The surface covered by the binder was largely helical, a nonpolar stretch bordered by charged and polar side chains. It belongs to RlmH, the 23S rRNA (pseudouridine(1915)-N(3))-methyltransferase from Anthocerotibacteraceae, and the binder was a 93-residue minibinder. All structures and binding effects described here were computed, and none was measured.

Target sequence: MWQILALGNLTPQSLYGPASQEYLKRIQRYRTCELIELKPSRGSSVNLALRQEAQRLLPYLRPAREIVVLDERGAMFTTLRLSQWLGERAELTFVLGSAWGLAPEVKALAQHQLALSTFTLPHELARVVLLEQLYRALSLQAGHPYHHA

Starting binder: QSAFEKALAKAQARADAAEESGEEVDEEELEELEEELEEAMEEDPAVQRVLMFMVLYRLFEKVFKNKEEYDAWFDRLDARLLKRALRREAANQ

Modelled complex:
């Protein structure tokens, strides 16, 4: 089972909403996957906002699932490598930060850090890119993933 | 400005015009924009695939009126993008 924890809602008028739902629907053809949208903080400072968001995230981070944070400093995989890496792991929670980023105490709980791009993405785009990458990797697994060894 | 940025800007401008005028976009025009974007793809293909899908989705709403047509369109596009991803990774090994 996979969970995706995201901070902030996507408005129906934005392109991110329809795109996220399409890729999530397609992921769910292969695997139980939940997208959990949590309210972002409206705090007056970065530190307050991150603490409030950590409080909303932490209840979801205590199950036995491995925790993957999305961070530009993380490992960046090709589609084939990501497909192999995901194939070795059944229980994952992916954590996307808000526009404020992600609290250090949340990052400290993660077993893995993944990067979605060589550069920092706006948080709404990062959500869609994560979903597309996961869908793409599952598509390869279902279609007899290409083997280069 | 990269070739992909030029193709994306063209598709965005077409979507903007269609939304302002309320005019329909024909299927052939949508397919031409898809092909231009695919041919222009170079770097960070996941980001480019997402940006391409998002802009084409705006145009799709001016072409197709039901879920069956939408699903067929997505499946064709997705099959081409998967094939491209596999070829790109083979070339990089």

The binder faced the target with its third and fourth helices. Helix 3 lay against target residues including Leu15, Tyr16, Val128 and Val129, while helix 4 ran from the target's Glu22 and Arg26 past Arg136 to Thr79. Each step made one replacement in the best design so far and was compared with that design.

## Step 1: M54Y

M54Y was predicted to weaken binding greatly and was dropped. In helix 3, the binder's Met54 had rested against the target's Leu15 and Tyr16. Tyrosine kept only Leu15, and the binder's Arg58 lost its own contact with that leucine. A rigid ring probably could not settle where the flexible methionine had fitted.

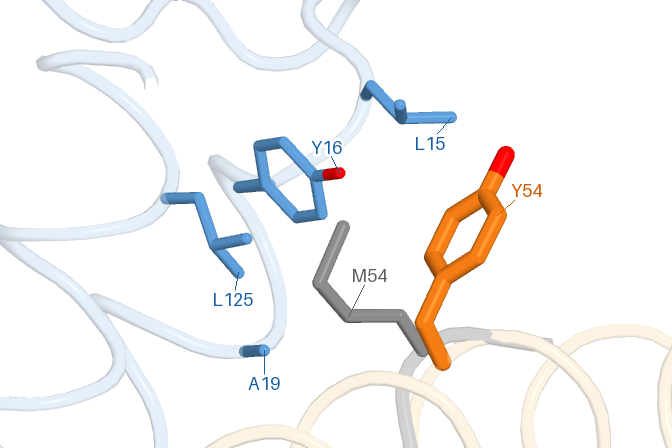
M54Y near target Leu15, Tyr16, Ala19 and Leu125, with the old side chain in gray, the new one in orange and target residues in blue. Here and below, any dashes link polar atoms that lie close in one sampled model; only those that persist from model to model count as bonds in the text.

## Step 2: L82I

With L82I, predicted affinity stayed about level, and leucine was retained. Both side chains leaned on the target's Arg136 from helix 4. The two are nonpolar and equal in size, so moving the branch point apparently mattered little.

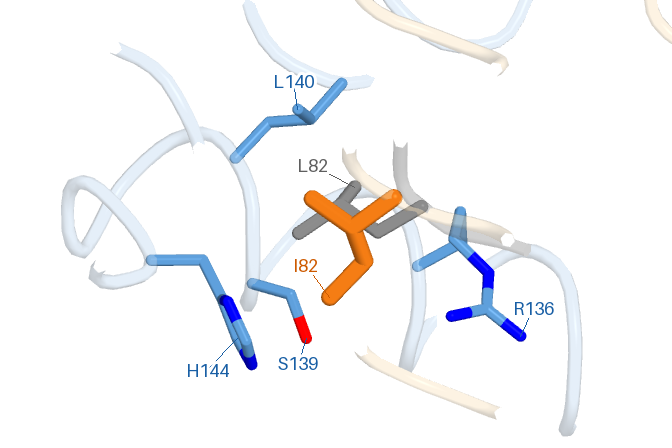
L82I beside target Arg136, Ser139, Leu140 and His144.

## Step 3: A85N

A85N ranked higher and was carried forward. The binder's Ala85, in helix 4, had made no lasting contact, whereas asparagine formed a hydrogen bond with the target's Thr79. Nearby, the binder's Glu89 lost its packing and backbone hydrogen bond with target Leu80. The new polar link seems to have outweighed that loss.

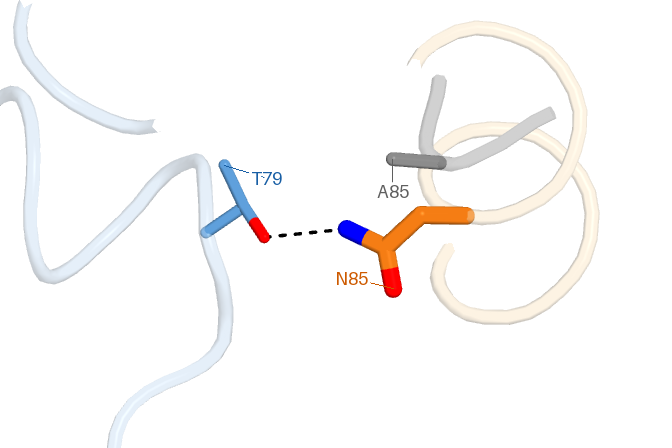
A85N with target Thr79.

## Step 4: A46L

Predicted affinity fell with A46L, so alanine stayed. Ala46, in helix 3, had touched the target's Gln133, and leucine reached Val129 as well. Elsewhere, binder Leu86 gained contact with target Thr79 and Leu80, but binder Asp44, Val47 and Arg58 lost interactions with target Ser117, Leu121 and Leu15, respectively. Binder Lys67 also came near the like charge of target Arg29. The extra bulk may have shifted how the binder sat.

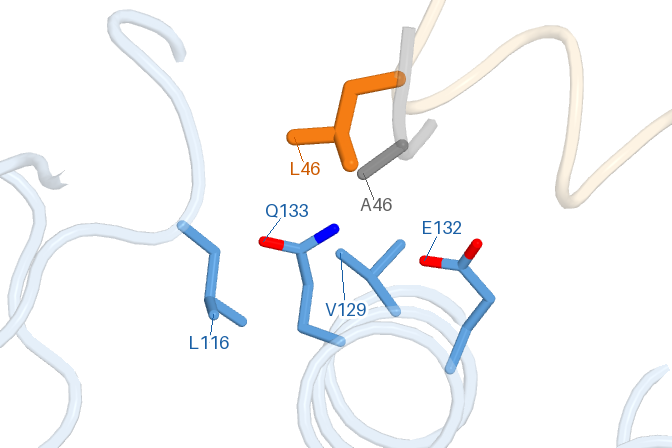
A46L among target Leu116, Val129, Glu132 and Gln133.

## Step 5: K83A

K83A was predicted to be harmless, but offered no gain and was not kept. Neither lysine nor alanine at this helix 4 position engaged the target consistently, which probably explains why removing a long, charged side chain had so little effect.

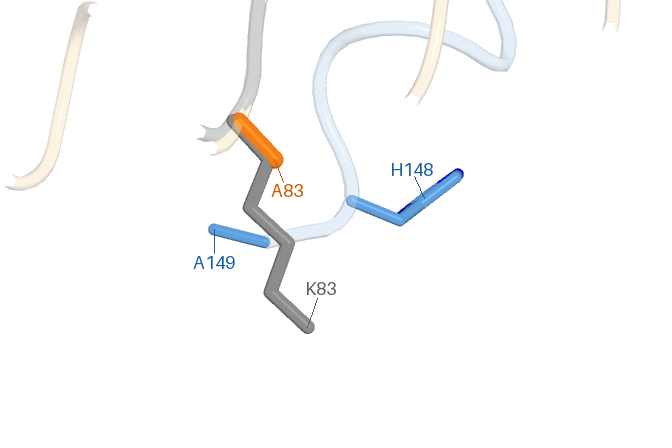
K83A with target His148 and Ala149.

## Step 6: E89L

E89L ranked lower than the best design so far. Near the end of helix 4, the binder's Glu89 had lain against target Thr78 and Thr79, hydrogen bonding to both the backbone and side chain of Thr79. Leucine cannot make those bonds and met Leu80 instead. Binder Val47 gained contact with target Val129, but binder Asp44, Phe53 and Tyr57 lost interactions with target Ser117, Glu22 and Pro18, respectively. Nonpolar contact appeared a poor substitute here, and glutamate remained.

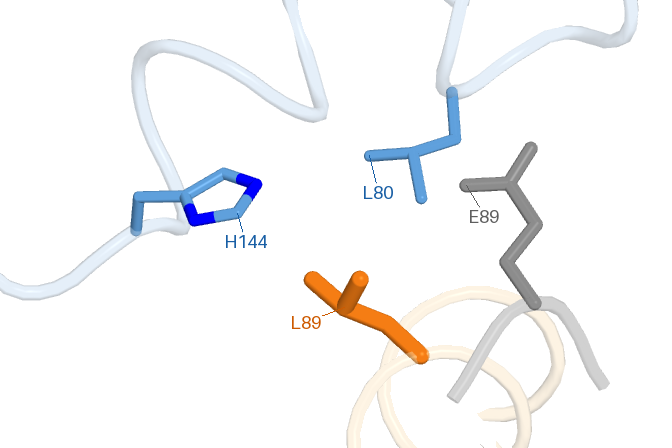
E89L near target Leu80 and His144, with the old binder laid onto the new pose.

## Step 7: Y70F

Y70F left predicted binding essentially unchanged and was not adopted. The binder's Tyr70, in helix 4, had both touched and hydrogen bonded to the target's Glu22. Phenylalanine kept the ring contact without the bond. Binder Asp44 picked up target Phe119, while binder Arg58 and Phe74 lost contact with target Leu15 and Glu22. The hydroxyl seemed dispensable, perhaps because water bonds to a glutamate just as well.

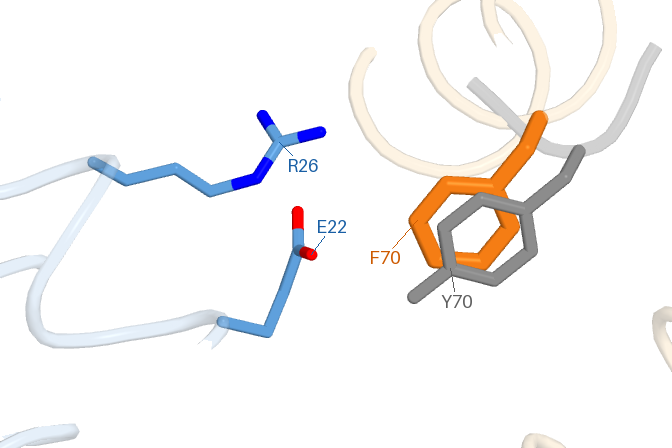
Y70F beside target Glu22 and Arg26.

## Step 8: E89Y

E89Y was predicted to be harmful and was set aside. Tyrosine gave up glutamate's contacts with target Thr78 and Thr79 and lay against Leu80, and the hydrogen bond from binder Asp44 to target Ser117 disappeared. Although tyrosine has a hydroxyl, its long, stiff ring probably could not place it where the carboxylate had been.

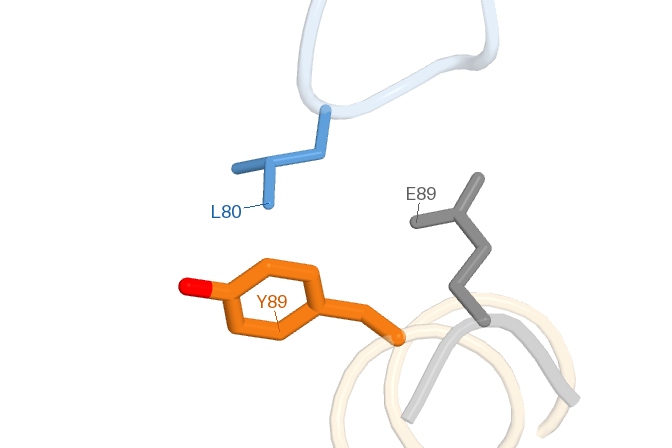
E89Y near target Leu80, with the old binder laid onto the new pose.

## Step 9: K67Q

The K67Q variant ranked about the same, so lysine was kept. In helix 4, the binder's Lys67 had sat close to the target's Lys25, another positive charge, and neutral glutamine only grazed it. Binder Asp78 also lost a backbone hydrogen bond with target Arg136. Either the repulsion between these flexible side chains was mild, or the two changes offset each other.

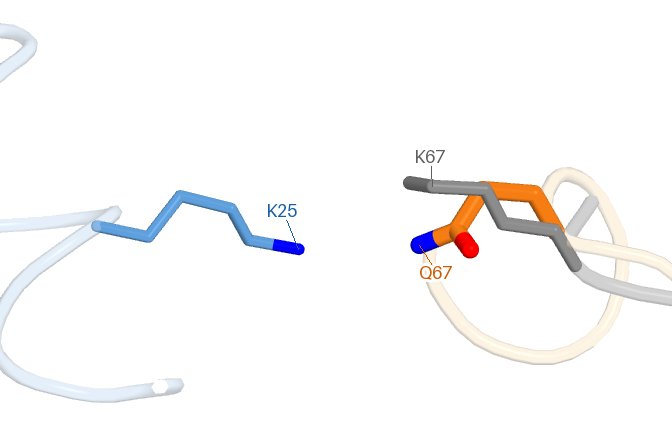
K67Q with target Lys25.

## Step 10: V50E

Predicted affinity fell sharply with V50E, which was discarded. The binder's Val50, in helix 3, had nestled against target Val128, Val129 and Glu132. The variant could not be placed reliably on the target, so its contacts are unknown. A carboxylate would likely be costly here, shielded from water by valines and close to another negative charge.

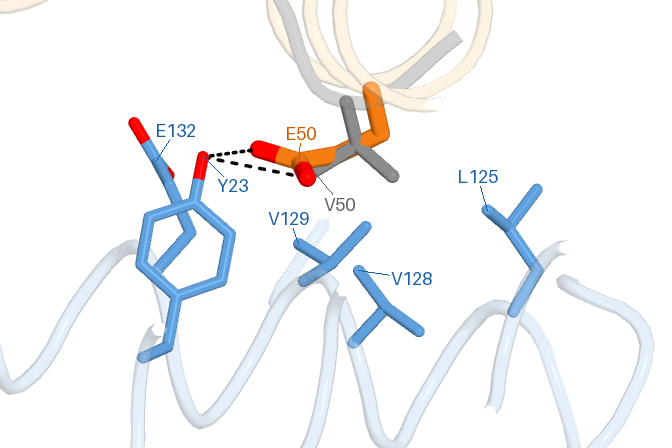
V50E among target Tyr23, Leu125, Val128, Val129 and Glu132.

## Step 11: D71I

D71I was predicted to weaken binding and went no further. From helix 4, the binder's Asp71 had formed a salt bridge with target Arg26, despite lying near the negative Glu22. Isoleucine made no persistent contact, and binder Phe74 lost touch with target Tyr23. The salt bridge was apparently worth more than the repulsion cost.

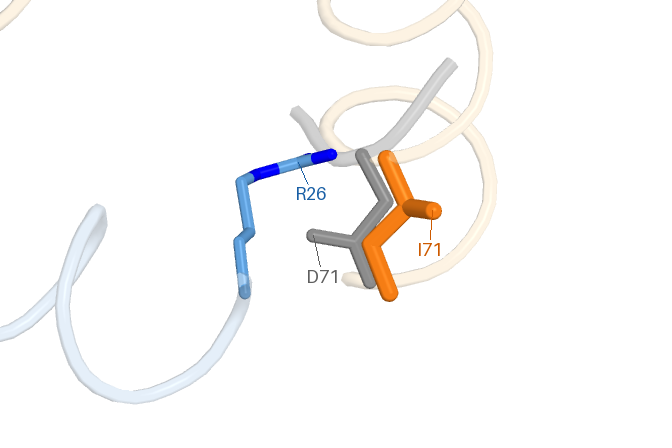
D71I with target Arg26.

## Step 12: F74V

F74V ranked far lower, and phenylalanine stayed. The ring of Phe74, in helix 4, had spanned the target's Glu22, Tyr23 and Arg26, but valine reached only Arg26. A new salt bridge between binder Asp75 and target Arg29, and a contact between binder Leu82 and target Ser139, did not compensate. The smaller side chain probably left a gap in the interface.

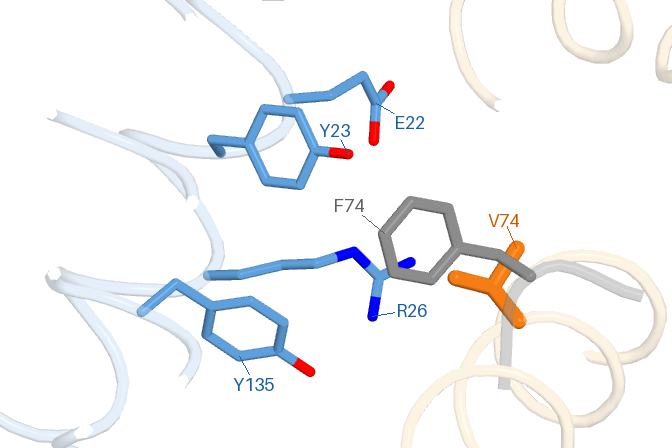
F74V among target Glu22, Tyr23, Arg26 and Tyr135.

## Step 13: E89Q

For E89Q, predicted affinity fell, and the replacement was not kept. Glutamine preserved the contacts with target Thr78 and Thr79 and the hydrogen bond to the Thr79 backbone, but lost the bond to its side chain. Since glutamine nearly matches glutamate in shape, this suggests that the carboxylate itself, a stronger hydrogen bond acceptor, mattered.

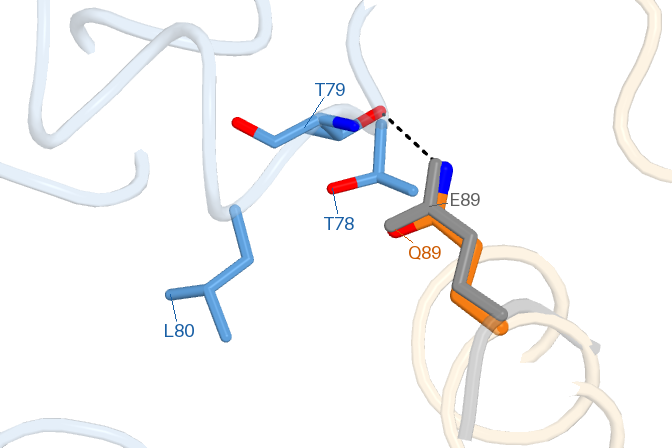
E89Q beside target Thr78, Thr79 and Leu80.

## Step 14: L81K

L81K was predicted to be very harmful and was rejected. The binder's Leu81, in helix 4, had only brushed the target's Arg136, and the lysine variant had no dependable modelled position on the target. So light a contact does not explain the loss. Lysine may have repelled Arg136, or leucine may have been supporting the binder's own fold.

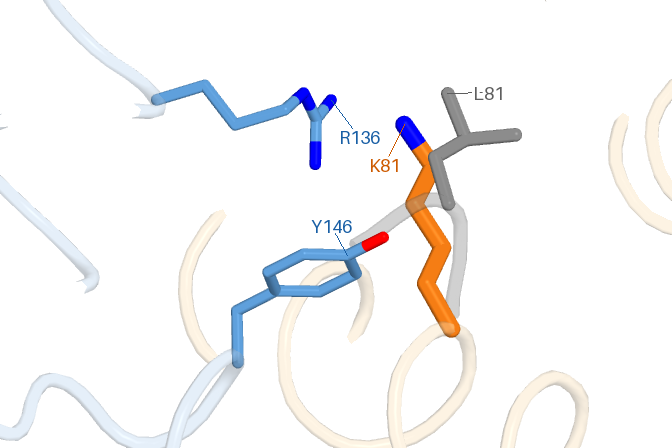
L81K near target Arg136 and Tyr146.

## Step 15: L51D

L51D ranked much lower and was also dropped. In helix 3, the binder's Leu51 had made only glancing contact with target Leu125. The aspartate variant's placement was too uncertain for contacts to explain the result. Aspartate is a poor helix former and would bring charge to a nonpolar neighborhood, and either could have contributed.

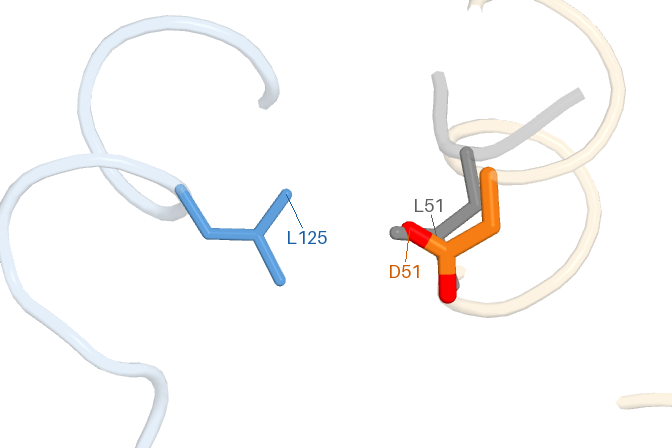
L51D near target Leu125, with the variant laid onto the earlier design's pose.

## Step 16: L82M

L82M was predicted to strengthen binding and joined A85N in the best design so far. Methionine kept leucine's contact with target Arg136 and extended to Leu140, although binder Asp78 lost its backbone hydrogen bond with Arg136. Isoleucine at this position had neither reached Leu140 nor helped, so the gain plausibly came from methionine's longer, unbranched chain.

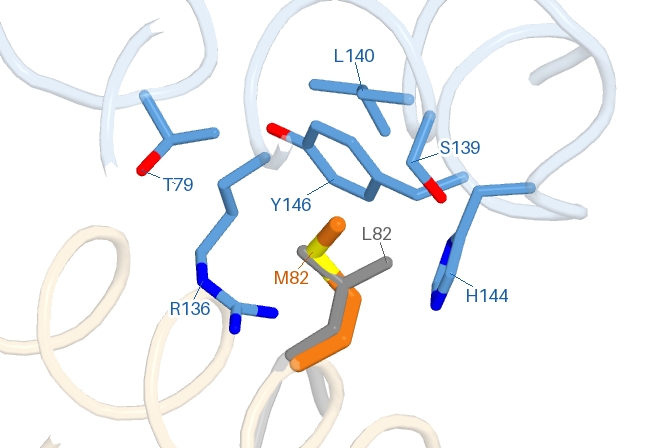
L82M among target Thr79, Arg136, Ser139, Leu140, His144 and Tyr146.

## Step 17: E89Q

Made this time alongside Met82, E89Q ranked lower and was not retained. Glutamine lost glutamate's hold on target Thr78 and Thr79 and merely skimmed Leu80, while binder Asp44 came away from target Ser117. The contacts differed from those in step 13, but every replacement at position 89 had lost the hydrogen bond to the Thr79 side chain, which points to that bond as a likely reason.

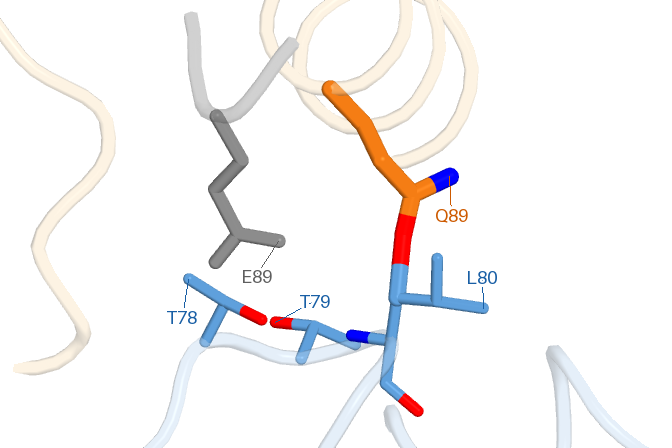
E89Q in the Met82 design, beside target Thr78, Thr79 and Leu80.

## The overall best design

The best design carried L82M+A85N, both in helix 4. It ranked higher than the starting binder, and its interface was predicted with confidence.

Final binder: QSAFEKALAKAQARADAAEESGEEVDEEELEELEEELEEAMEEDPAVQRVLMFMVLYRLFEKVFKNKEEYDAWFDRLDARLMKRNLRREAANQ

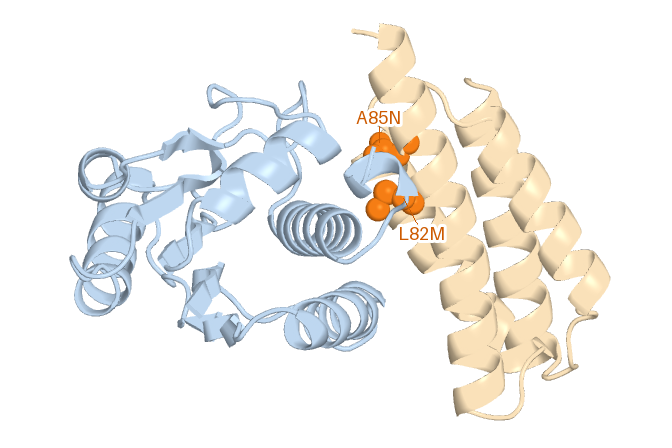
The whole final complex, with the target in pale blue, the binder in pale orange and the L82M+A85N side chains as orange spheres.

## What this target wants from a binder

The predictions favored a close nonpolar fit along binder helix 3: Val50 against target Val128 and Val129, flexible Met54 against Leu15 and Tyr16, and a small residue at position 46 by Gln133. In helix 4, they favored the large ring of Phe74 across target Glu22, Tyr23 and Arg26, and a long nonpolar side chain at position 82 to reach Leu140.

Among polar contacts, they favored acidic Asp71 facing target Arg26, and Asn85 and Glu89 both hydrogen bonding to target Thr79. Salt bridges from binder Arg49, Asp75 and Asp78 to target Glu132, Arg26 and Arg136, respectively, were present in the final model but went untested. The side chains of binder Lys67 and Lys83 and the hydroxyl of Tyr70 appeared to matter little.

The predictions disfavored extra bulk at binder position 46, a tyrosine ring at 54, a small side chain at 74, and loss of the carboxylate at 71 or 89. They weighed heavily against the charged residues tried at 50, 51 and 81, even though the leucines at the last two positions scarcely met the target.